Client: This site is mostly beta strand, with greasy side chains set among charged ones. How does a nanobody cover the first kind without burying the second unpaired?

Consultant: That is the problem this bacterial HMA domain-containing protein poses. Every structure and binding outcome I describe is computed, not measured.

Client: The target is: MTKVVLSVPAIDCEHCEHAVTTALHPLAGVQSVKVDIEAKLVHLEFDEGQLSLAKVKSVLAEEDYPVESVATFR

The starting nanobody, numbered sequentially rather than by an antibody scheme, is: QVQLVESGGGLVQAGGSLRLSCAASGRTIDFYIMAWFRQAPGKEREFVAAVVGRSITVYADSVKGRFTISRDNAKNTVFLQMNSLKPEDTAVYYCAALPPLGDGDVSDGPAYWGQGTQVTVSS

Computed backbone of the complex, before any changes:
Amino acid sequence: MTKVVLSVPAIDCEHCEHAVTTALHPLAGVQSVKVDIEAKLVHLEFDEGQLSLAKVKSVLAEEDYPVESVATFR
Amino acid sequence: QVQLVESGGGLVQAGGSLRLSCAASGRTIDFYIMAWFRQAPGKEREFVAAVVGRSITVYADSVKGRFTISRDNAKNTVFLQMNSLKPEDTAVYYCAALPPLGDGDVSDGPAYWGQGTQVTVSS
């Protein structure tokens, strides 16, 4: 299981949190999504065999939540 | 410059519990990713757990559900509660302070390291 924390500066409220989780949860391979609104971070765990990080970034960017940086925990 | 001192290691029987502490000095740990790594003899150092920002915790699959990382910013201290310990958890455990969130694998980035504390789990 791939574990990442995404920096997403556009997150500033519960609507942003809902938009992010709604965009990511349906993607095949997503195991969990957690948003820290105050820190503007998204904790994502997913199966890299089914979902690429590039696709995650693309989905979020299309929703106006571009990812600034990605920390990977292996 | 951050200085990290681990404590709480020791010998415990399988199924037991230990609580590790990591006391930080020099700077507050508020802005660092605080993490635990471990290294068994003859093996590469591996990621165990991290706390990111205020509320995000990340665990290696091998310890998820058994270990809990937490931080107490007022005491400038990080903890690792280890329950249901197994012989394969035997290792030197290192506390690490990693730079603020950036791109890449956190285990490859610059870090401040403690000296390590030995955890030995007997069967």

How do they meet?

Consultant: In the model, the binder's CDR2 loop covers target Val5, Leu41, His43 and Phe73, while CDR3 pairs its backbone with target Val70 and Thr72. Every edit is to the binder and is judged against the parent sequence, meaning the best so far.

Client: Does Ala50Leu/Arg54Asn/Asp105Met confer improved recognition of the target?

Consultant: No, predicted recognition worsens sharply, with no reliable pose. In the parent, Ala50 touches target Phe73, Arg54 pairs with target Glu38, and Asp105 rests against target Arg74. Leucine may crowd Phe73, but three simultaneous edits obscure the cause.

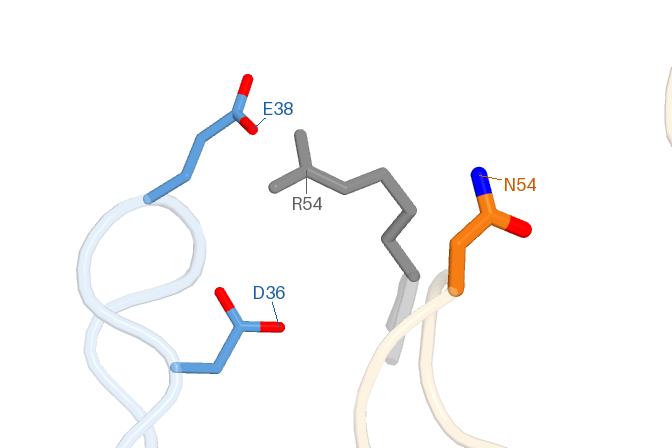
Arg54Asn overlaid on the parent pose near target Asp36 and Glu38, with the old side chain gray, the new orange and target residues blue. Throughout, dashed lines are the polar contacts of just the one model drawn; some don't hold up in repeat predictions, and the text doesn't count them.

Client: Does Ser55Thr strengthen how the binder holds onto the target?

Consultant: No, predicted binding stays roughly where it was. Threonine keeps this CDR2 position's hydrogen bond to target Asp36, presumably through its hydroxyl, but loses the backbone bond to target Lys34.

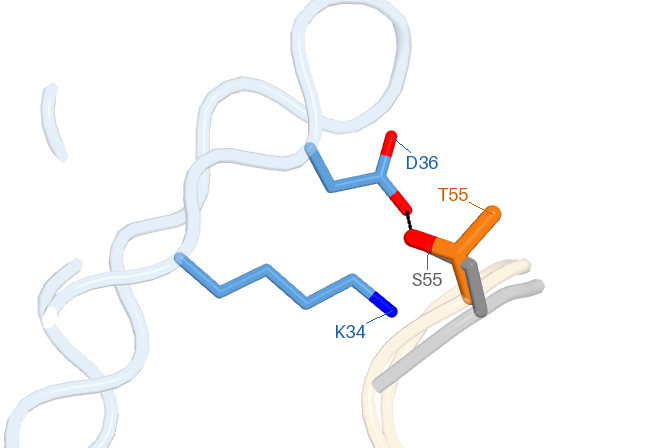
Ser55Thr beside target Lys34 and Asp36.

Client: Tell me whether Val58Tyr/Leu101Met affects how the binder binds.

Consultant: It seems to: modelled binding weakens greatly, and the pose becomes uncertain. Val58 in CDR2 sits against target Lys3, His43 and Phe73, and Leu101 in CDR3 against target Val5, Ser7 and Ala71. A bulky ring or a floppier chain could spoil either fit.

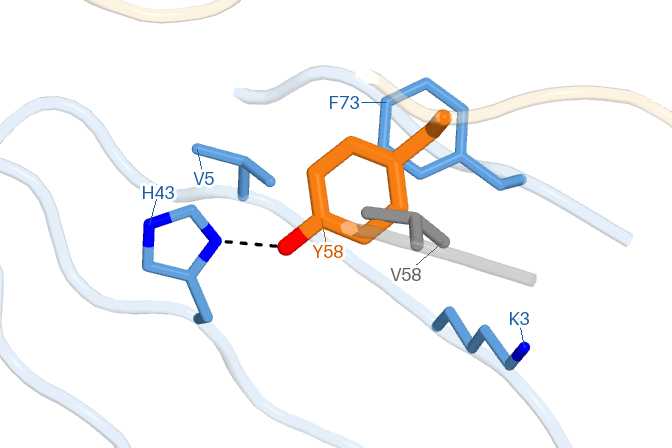
Val58Tyr among target Lys3, Val5, His43 and Phe73.

Client: Does Val52Gln/Ile56Arg improve recognition?

Consultant: No, it is predicted to be far worse, with no dependable placement. Both CDR2 residues cover target Val5, with Val52 also reaching Phe73 and Ile56 reaching Leu41. Polar replacements probably pay to shed water over that greasy patch.

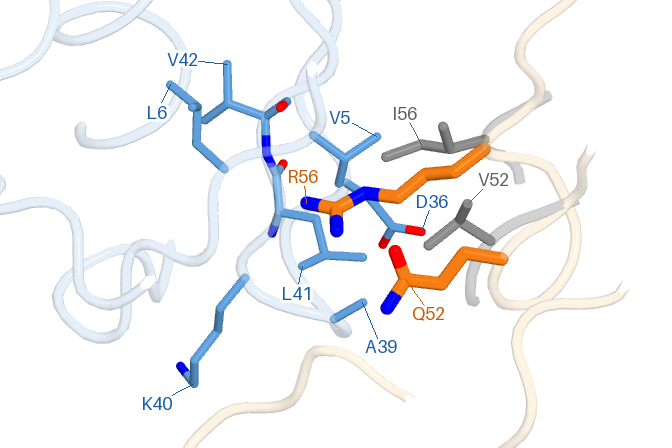
Val52Gln/Ile56Arg overlaid on the parent pose near target Val5, Asp36 and Leu41.

Client: Does Arg54Ser/Val58Leu/Gly104Ile strengthen the hold?

Consultant: No, expected binding gets weaker. Ser54 exchanges the salt bridge to target Glu38 for hydrogen bonds to Asp36. Leu58 shifts from target Lys3 to Val5, and Ile104 keeps its backbone pairing while touching target Ala71. However, binder Val52 and Leu101 each lose a contact, so the added bulk may displace neighbours.

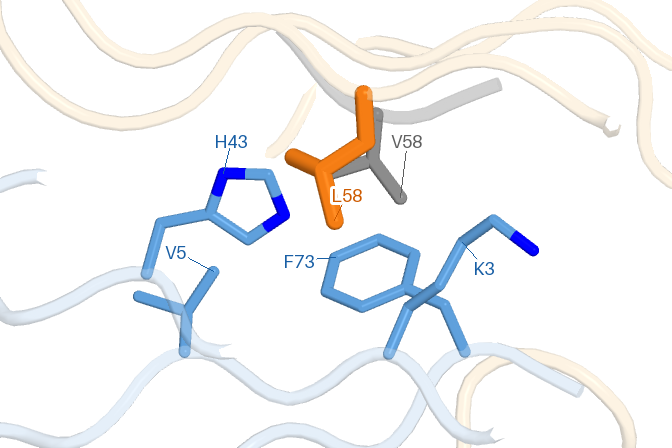
Val58Leu among target Lys3, Val5, His43 and Phe73.

Client: Tell me whether Arg54Ser alone affects binding.

Consultant: It seems to: predicted binding improves, and this mutant becomes the parent sequence. The short serine hydrogen-bonds to target Asp36 and Glu38, apparently suiting this acidic spot better than the flexible arginine's salt bridge. Binder Asp105 also gains a salt bridge to target Arg74. The previous loss therefore points to Val58Leu, Gly104Ile or both.

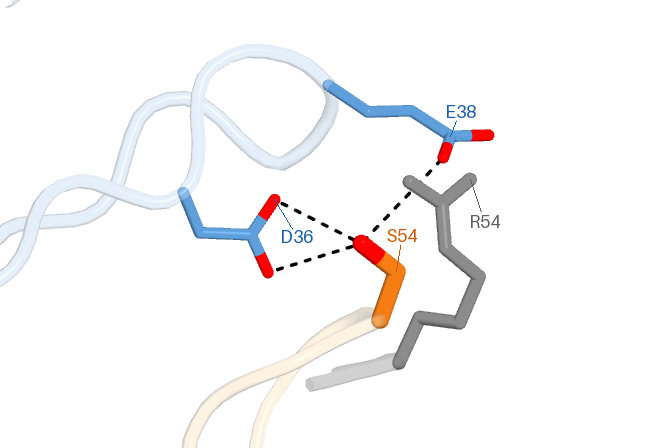
Arg54Ser beside target Asp36 and Glu38.

Client: Does Gly53Ala/Pro100Glu/Gly102Arg confer better recognition?

Consultant: No, computed recognition falls steeply, and no convincing complex forms. In the parent, Gly53 only grazes target Asp36, Ala39 and Leu41, Gly102 skims target Ser69 to Ala71, and Pro100 has no lasting contact. Glycine and proline influence loop shape, which may be what suffers.

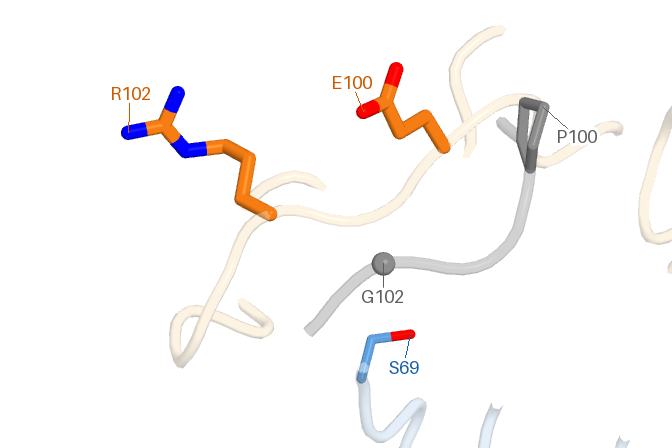
Pro100Glu/Gly102Arg overlaid on the parent pose near target Ser69.

Client: Does Pro100Glu/Gly102Arg strengthen binding by itself?

Consultant: No, predicted binding is again much weaker, without a trustworthy pose. These two CDR3 edits suffice for the loss, though the old residues' sparse contacts do not explain it.

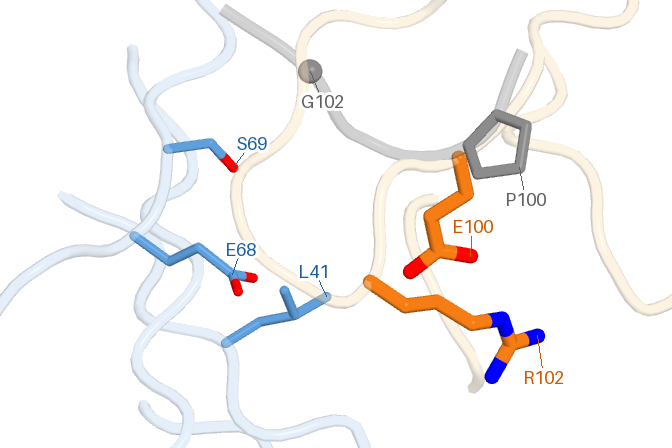
Pro100Glu/Gly102Arg overlaid on the parent pose near target Leu41, Glu68 and Ser69.

Client: Tell me whether Ile29Val/Gly53Ala/Gly102Arg affects binding.

Consultant: It doesn't appear to in the model. Position 29 in CDR1 stays off the target, while Ala53 and Arg102 brush it as the glycines do. Arginine is tolerated here, which suggests the last two losses involve Pro100Glu, at least in that loop context.

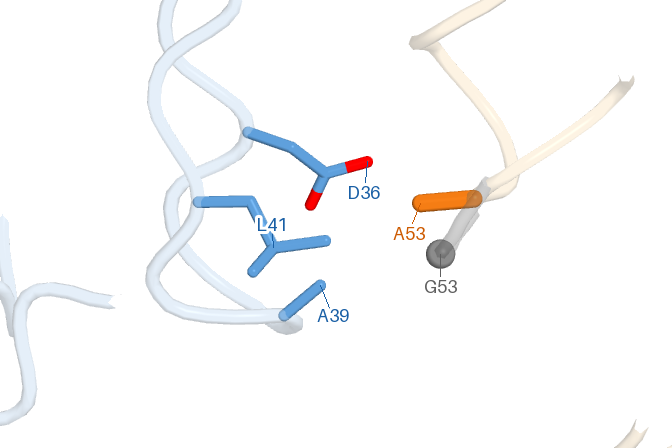
Gly53Ala near target Asp36, Ala39 and Leu41.

Client: Does Thr57Gln/Asp103Tyr/Asp105Thr improve recognition?

Consultant: No, predicted recognition worsens greatly, and the binder shifts. Tyr103 loses the aspartate's hydrogen bond to the target Val70 backbone. Thr105 gives up the salt bridge to target Arg74, pairing its backbone with Val70 instead, as though CDR3 has slipped along the strand. Position 57 drifts from grazing target His43 to grazing Lys34.

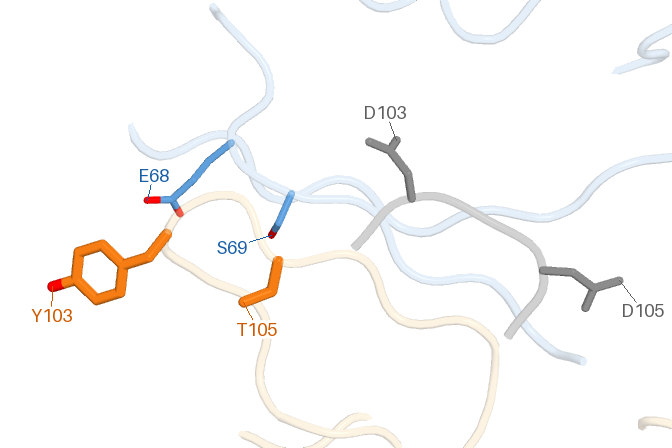
Asp103Tyr/Asp105Thr near target Glu68 and Ser69, with the old binder overlaid on the new pose.

Client: Does Ser55Trp/Asp105Trp tighten the hold?

Consultant: No, expected binding gets far weaker. Trp55 leans on target Lys34 and Asp36 without serine's hydrogen bonds, and Trp105 leaves target Arg74 for Ala71. Binder Ile56 also loses target Val5 and Leu41. Large rings seem poor substitutes for these polar links.

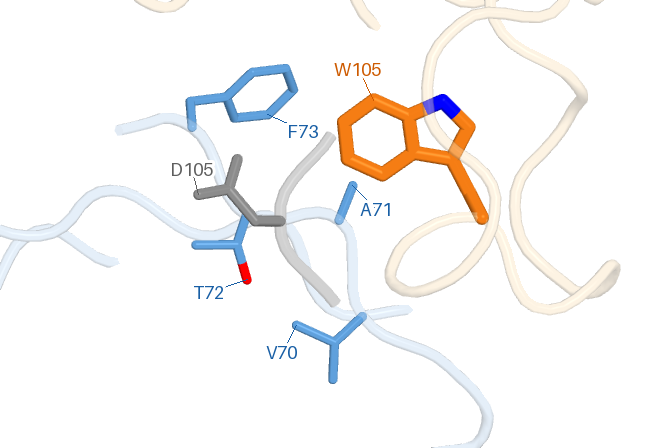
Asp105Trp near target Val70 to Phe73, with the old binder overlaid on the new pose.

Client: Tell me whether Val52Tyr affects binding.

Consultant: It seems to: predicted binding drops sharply, leaving no credible pose. Valine nestles against target Val5 and Phe73, where tyrosine is probably too large. Like the earlier glutamine, it is also more polar.

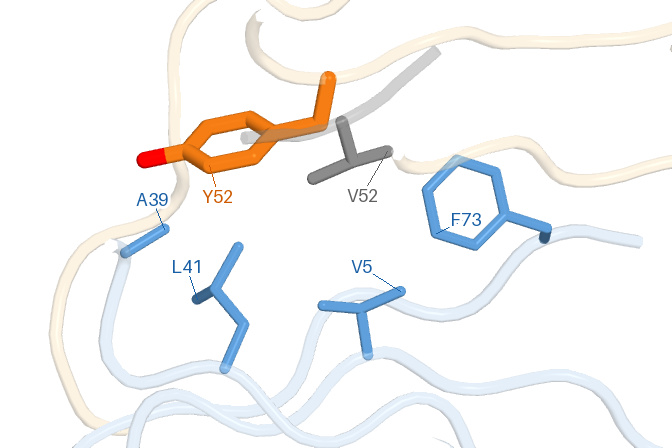
Val52Tyr overlaid on the parent pose near target Val5, Ala39, Leu41 and Phe73.

Client: Does Tyr59Asn confer improved recognition?

Consultant: No, modelled recognition worsens. Either residue at this CDR2 position merely brushes target Lys3, and binder Val106 loses its packing against target Thr72. The contacts offer little explanation, though tyrosine may support the binder's own structure.

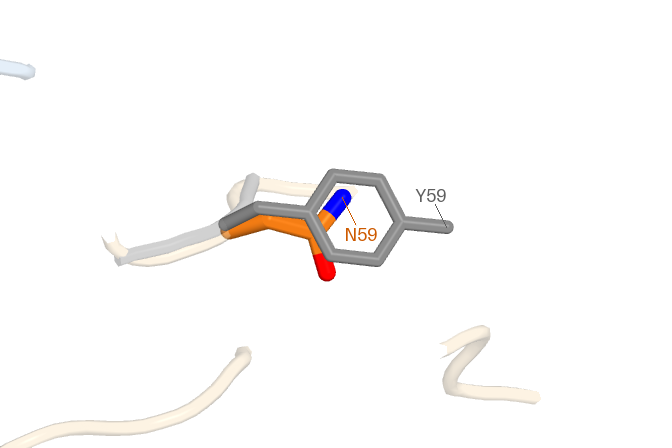
Tyr59Asn, with no target residue close enough to draw.

Client: Does Gly102Arg/Gly109Leu strengthen the hold?

Consultant: Yes, it is predicted to strengthen binding, and both edits enter the parent sequence. Arg102 still only skims target Ser69 to Ala71, and position 109 remains off the target, but binder Leu101 gains contact with target Ser69. Replacing two glycines may steady CDR3, though neither edit can be credited alone.

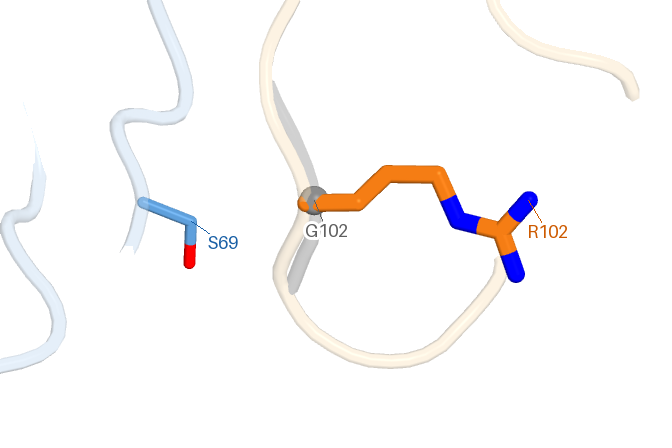
Gly102Arg near target Ser69.

Client: Tell me whether Ser54Gly/Thr57Arg/Arg102Gly affects binding.

Consultant: It seems to: computed binding weakens greatly, and the pose moves. Gly54 loses the hydrogen bonds to target Asp36 and Glu38, Arg57 loses threonine's light touch on target His43, and beside Gly102, binder Leu101 leaves target Ser7 and Ser69. Lost bonds and looser loops could both contribute.

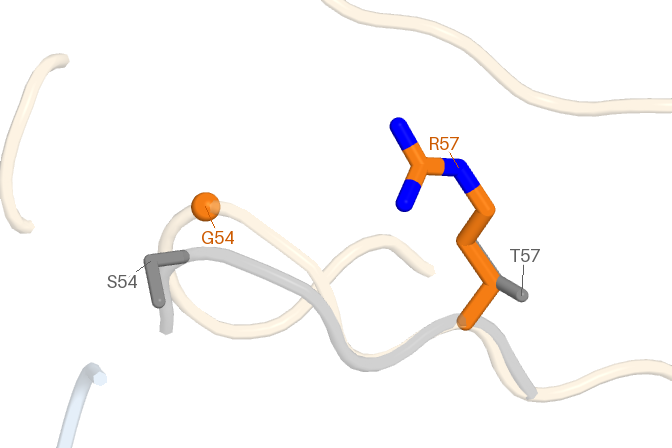
Ser54Gly/Thr57Arg, with the old binder overlaid on the new pose and no target residue close enough to draw.

Client: Does Ser55Thr/Asp103Val improve recognition?

Consultant: No, predicted recognition is far worse. Thr55 keeps its bonds to target Lys34 and Asp36. Val103 still touches target Ser69, but its side chain cannot hydrogen-bond to the Val70 backbone. Since Ser55Thr alone is neutral in an earlier parent, Asp103Val is the likelier cause.

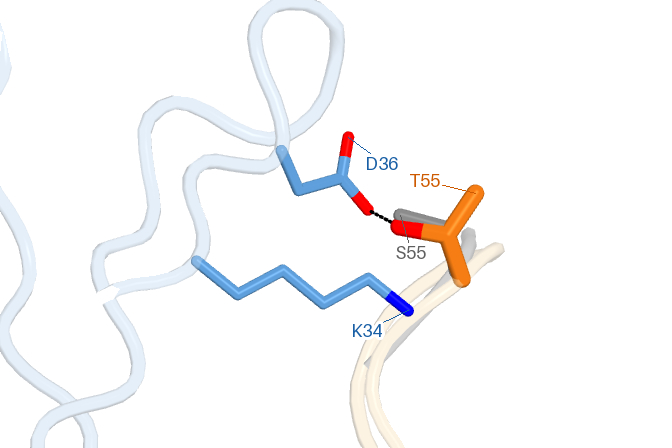
Ser55Thr beside target Lys34 and Asp36.

Client: Does Gly53Ala alone strengthen the hold?

Consultant: No, expected binding stays about the same. Alanine grazes target Asp36, Ala39 and Leu41 as glycine does. Binder Ser54 loses two hydrogen bonds and Ile56 loses target Val5, so those contacts are apparently dispensable here.

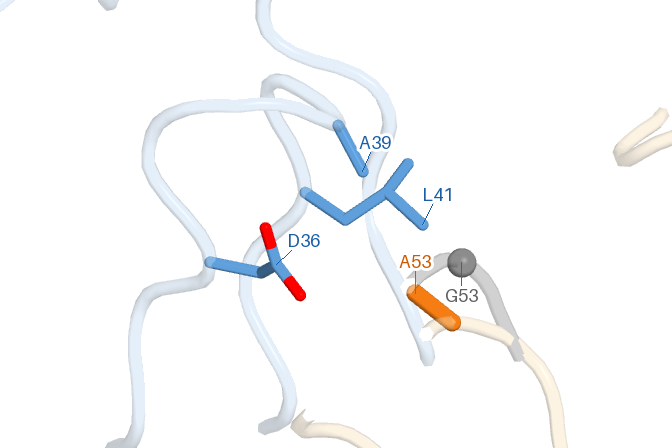
Gly53Ala near target Asp36, Ala39 and Leu41.

Client: Tell me whether Ile33Leu/Asp103Val affects binding.

Consultant: It seems to: predicted binding is much weaker, with no settled pose. Ile33 in CDR1 has no persistent target contact, so suspicion again falls on losing Asp103's bond to target Val70, although that edit is never isolated.

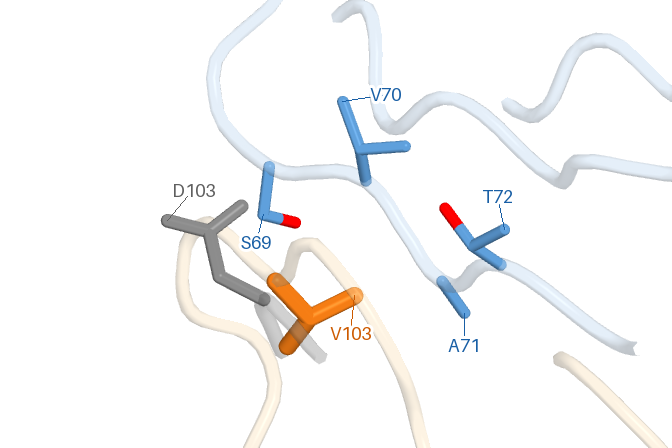
Asp103Val near target Ser69 to Thr72.

Client: Does Gly53Ala/Pro100Glu/Pro110Ala confer improved recognition?

Consultant: Yes, predicted recognition improves, and this mutant becomes the parent sequence. Position 53 still just grazes the target, and 100 and 110 stay clear. Elsewhere, binder Phe47 gains target Arg74, Tyr59 bonds through its backbone to target Lys3, and Asp61 bonds to the target Met1 backbone, while Ser54 and Ile56 lose the same contacts as with Gly53Ala alone. Glu100 now accompanies a gain, perhaps because Leu109 and Ala110 reshape CDR3.

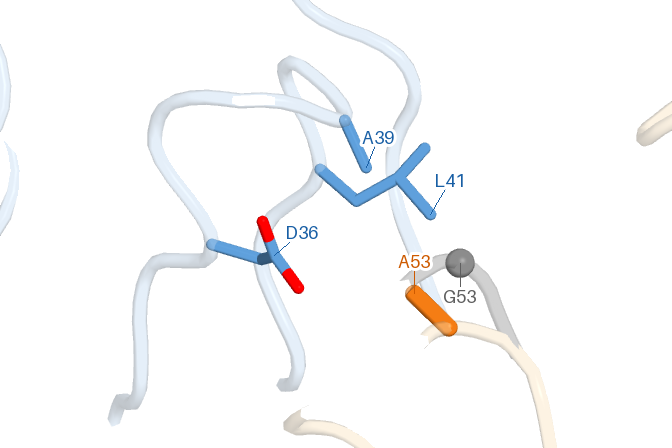
Gly53Ala near target Asp36, Ala39 and Leu41.

Client: Which design comes out best?

Consultant: That last mutant, carrying Gly53Ala/Arg54Ser/Pro100Glu/Gly102Arg/Gly109Leu/Pro110Ala. It is predicted to bind far better than the start, with a confidently modelled interface. Its sequence is: QVQLVESGGGLVQAGGSLRLSCAASGRTIDFYIMAWFRQAPGKEREFVAAVVASSITVYADSVKGRFTISRDNAKNTVFLQMNSLKPEDTAVYYCAALPELRDGDVSDLAAYWGQGTQVTVSS

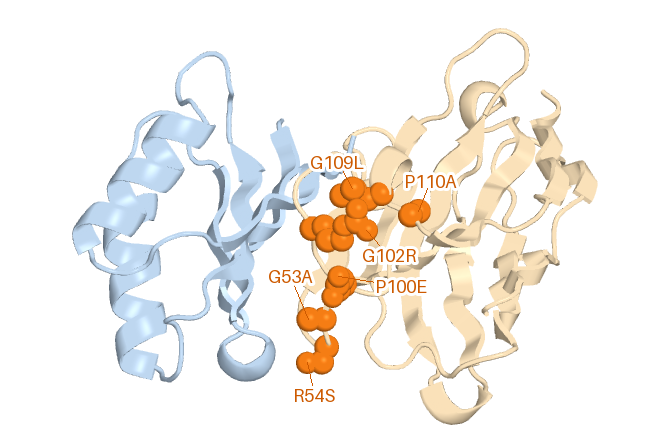
The final complex, with the target pale blue, the binder pale orange and side chains that differ from the start as orange spheres.

Client: So what does this target want from a binder?

Consultant: The predictions favor compact hydrophobic residues at binder positions 50, 52, 56 and 58, with Phe47 and Leu101, over the patch around target Val5, Leu41 and Phe73. They favor a small hydroxyl residue at 55 for target Asp36, and serine over arginine at 54, although its bonds do not persist in the final design.

In CDR3, they favor backbone pairing from Gly104 and Val106 to target Val70 and Thr72, with Asp103 bonding to the Val70 backbone and Asp105 pairing with target Arg74. Framework Asp61 and Lys64 complement target Lys3 and Glu45.

They disfavor bulky or polar replacements over the greasy patch, removing either CDR3 aspartate, and trading Tyr59 for asparagine, though much of this evidence comes from combined edits. The later predicted gains come from loop positions with little target contact, so judge those edits in combination.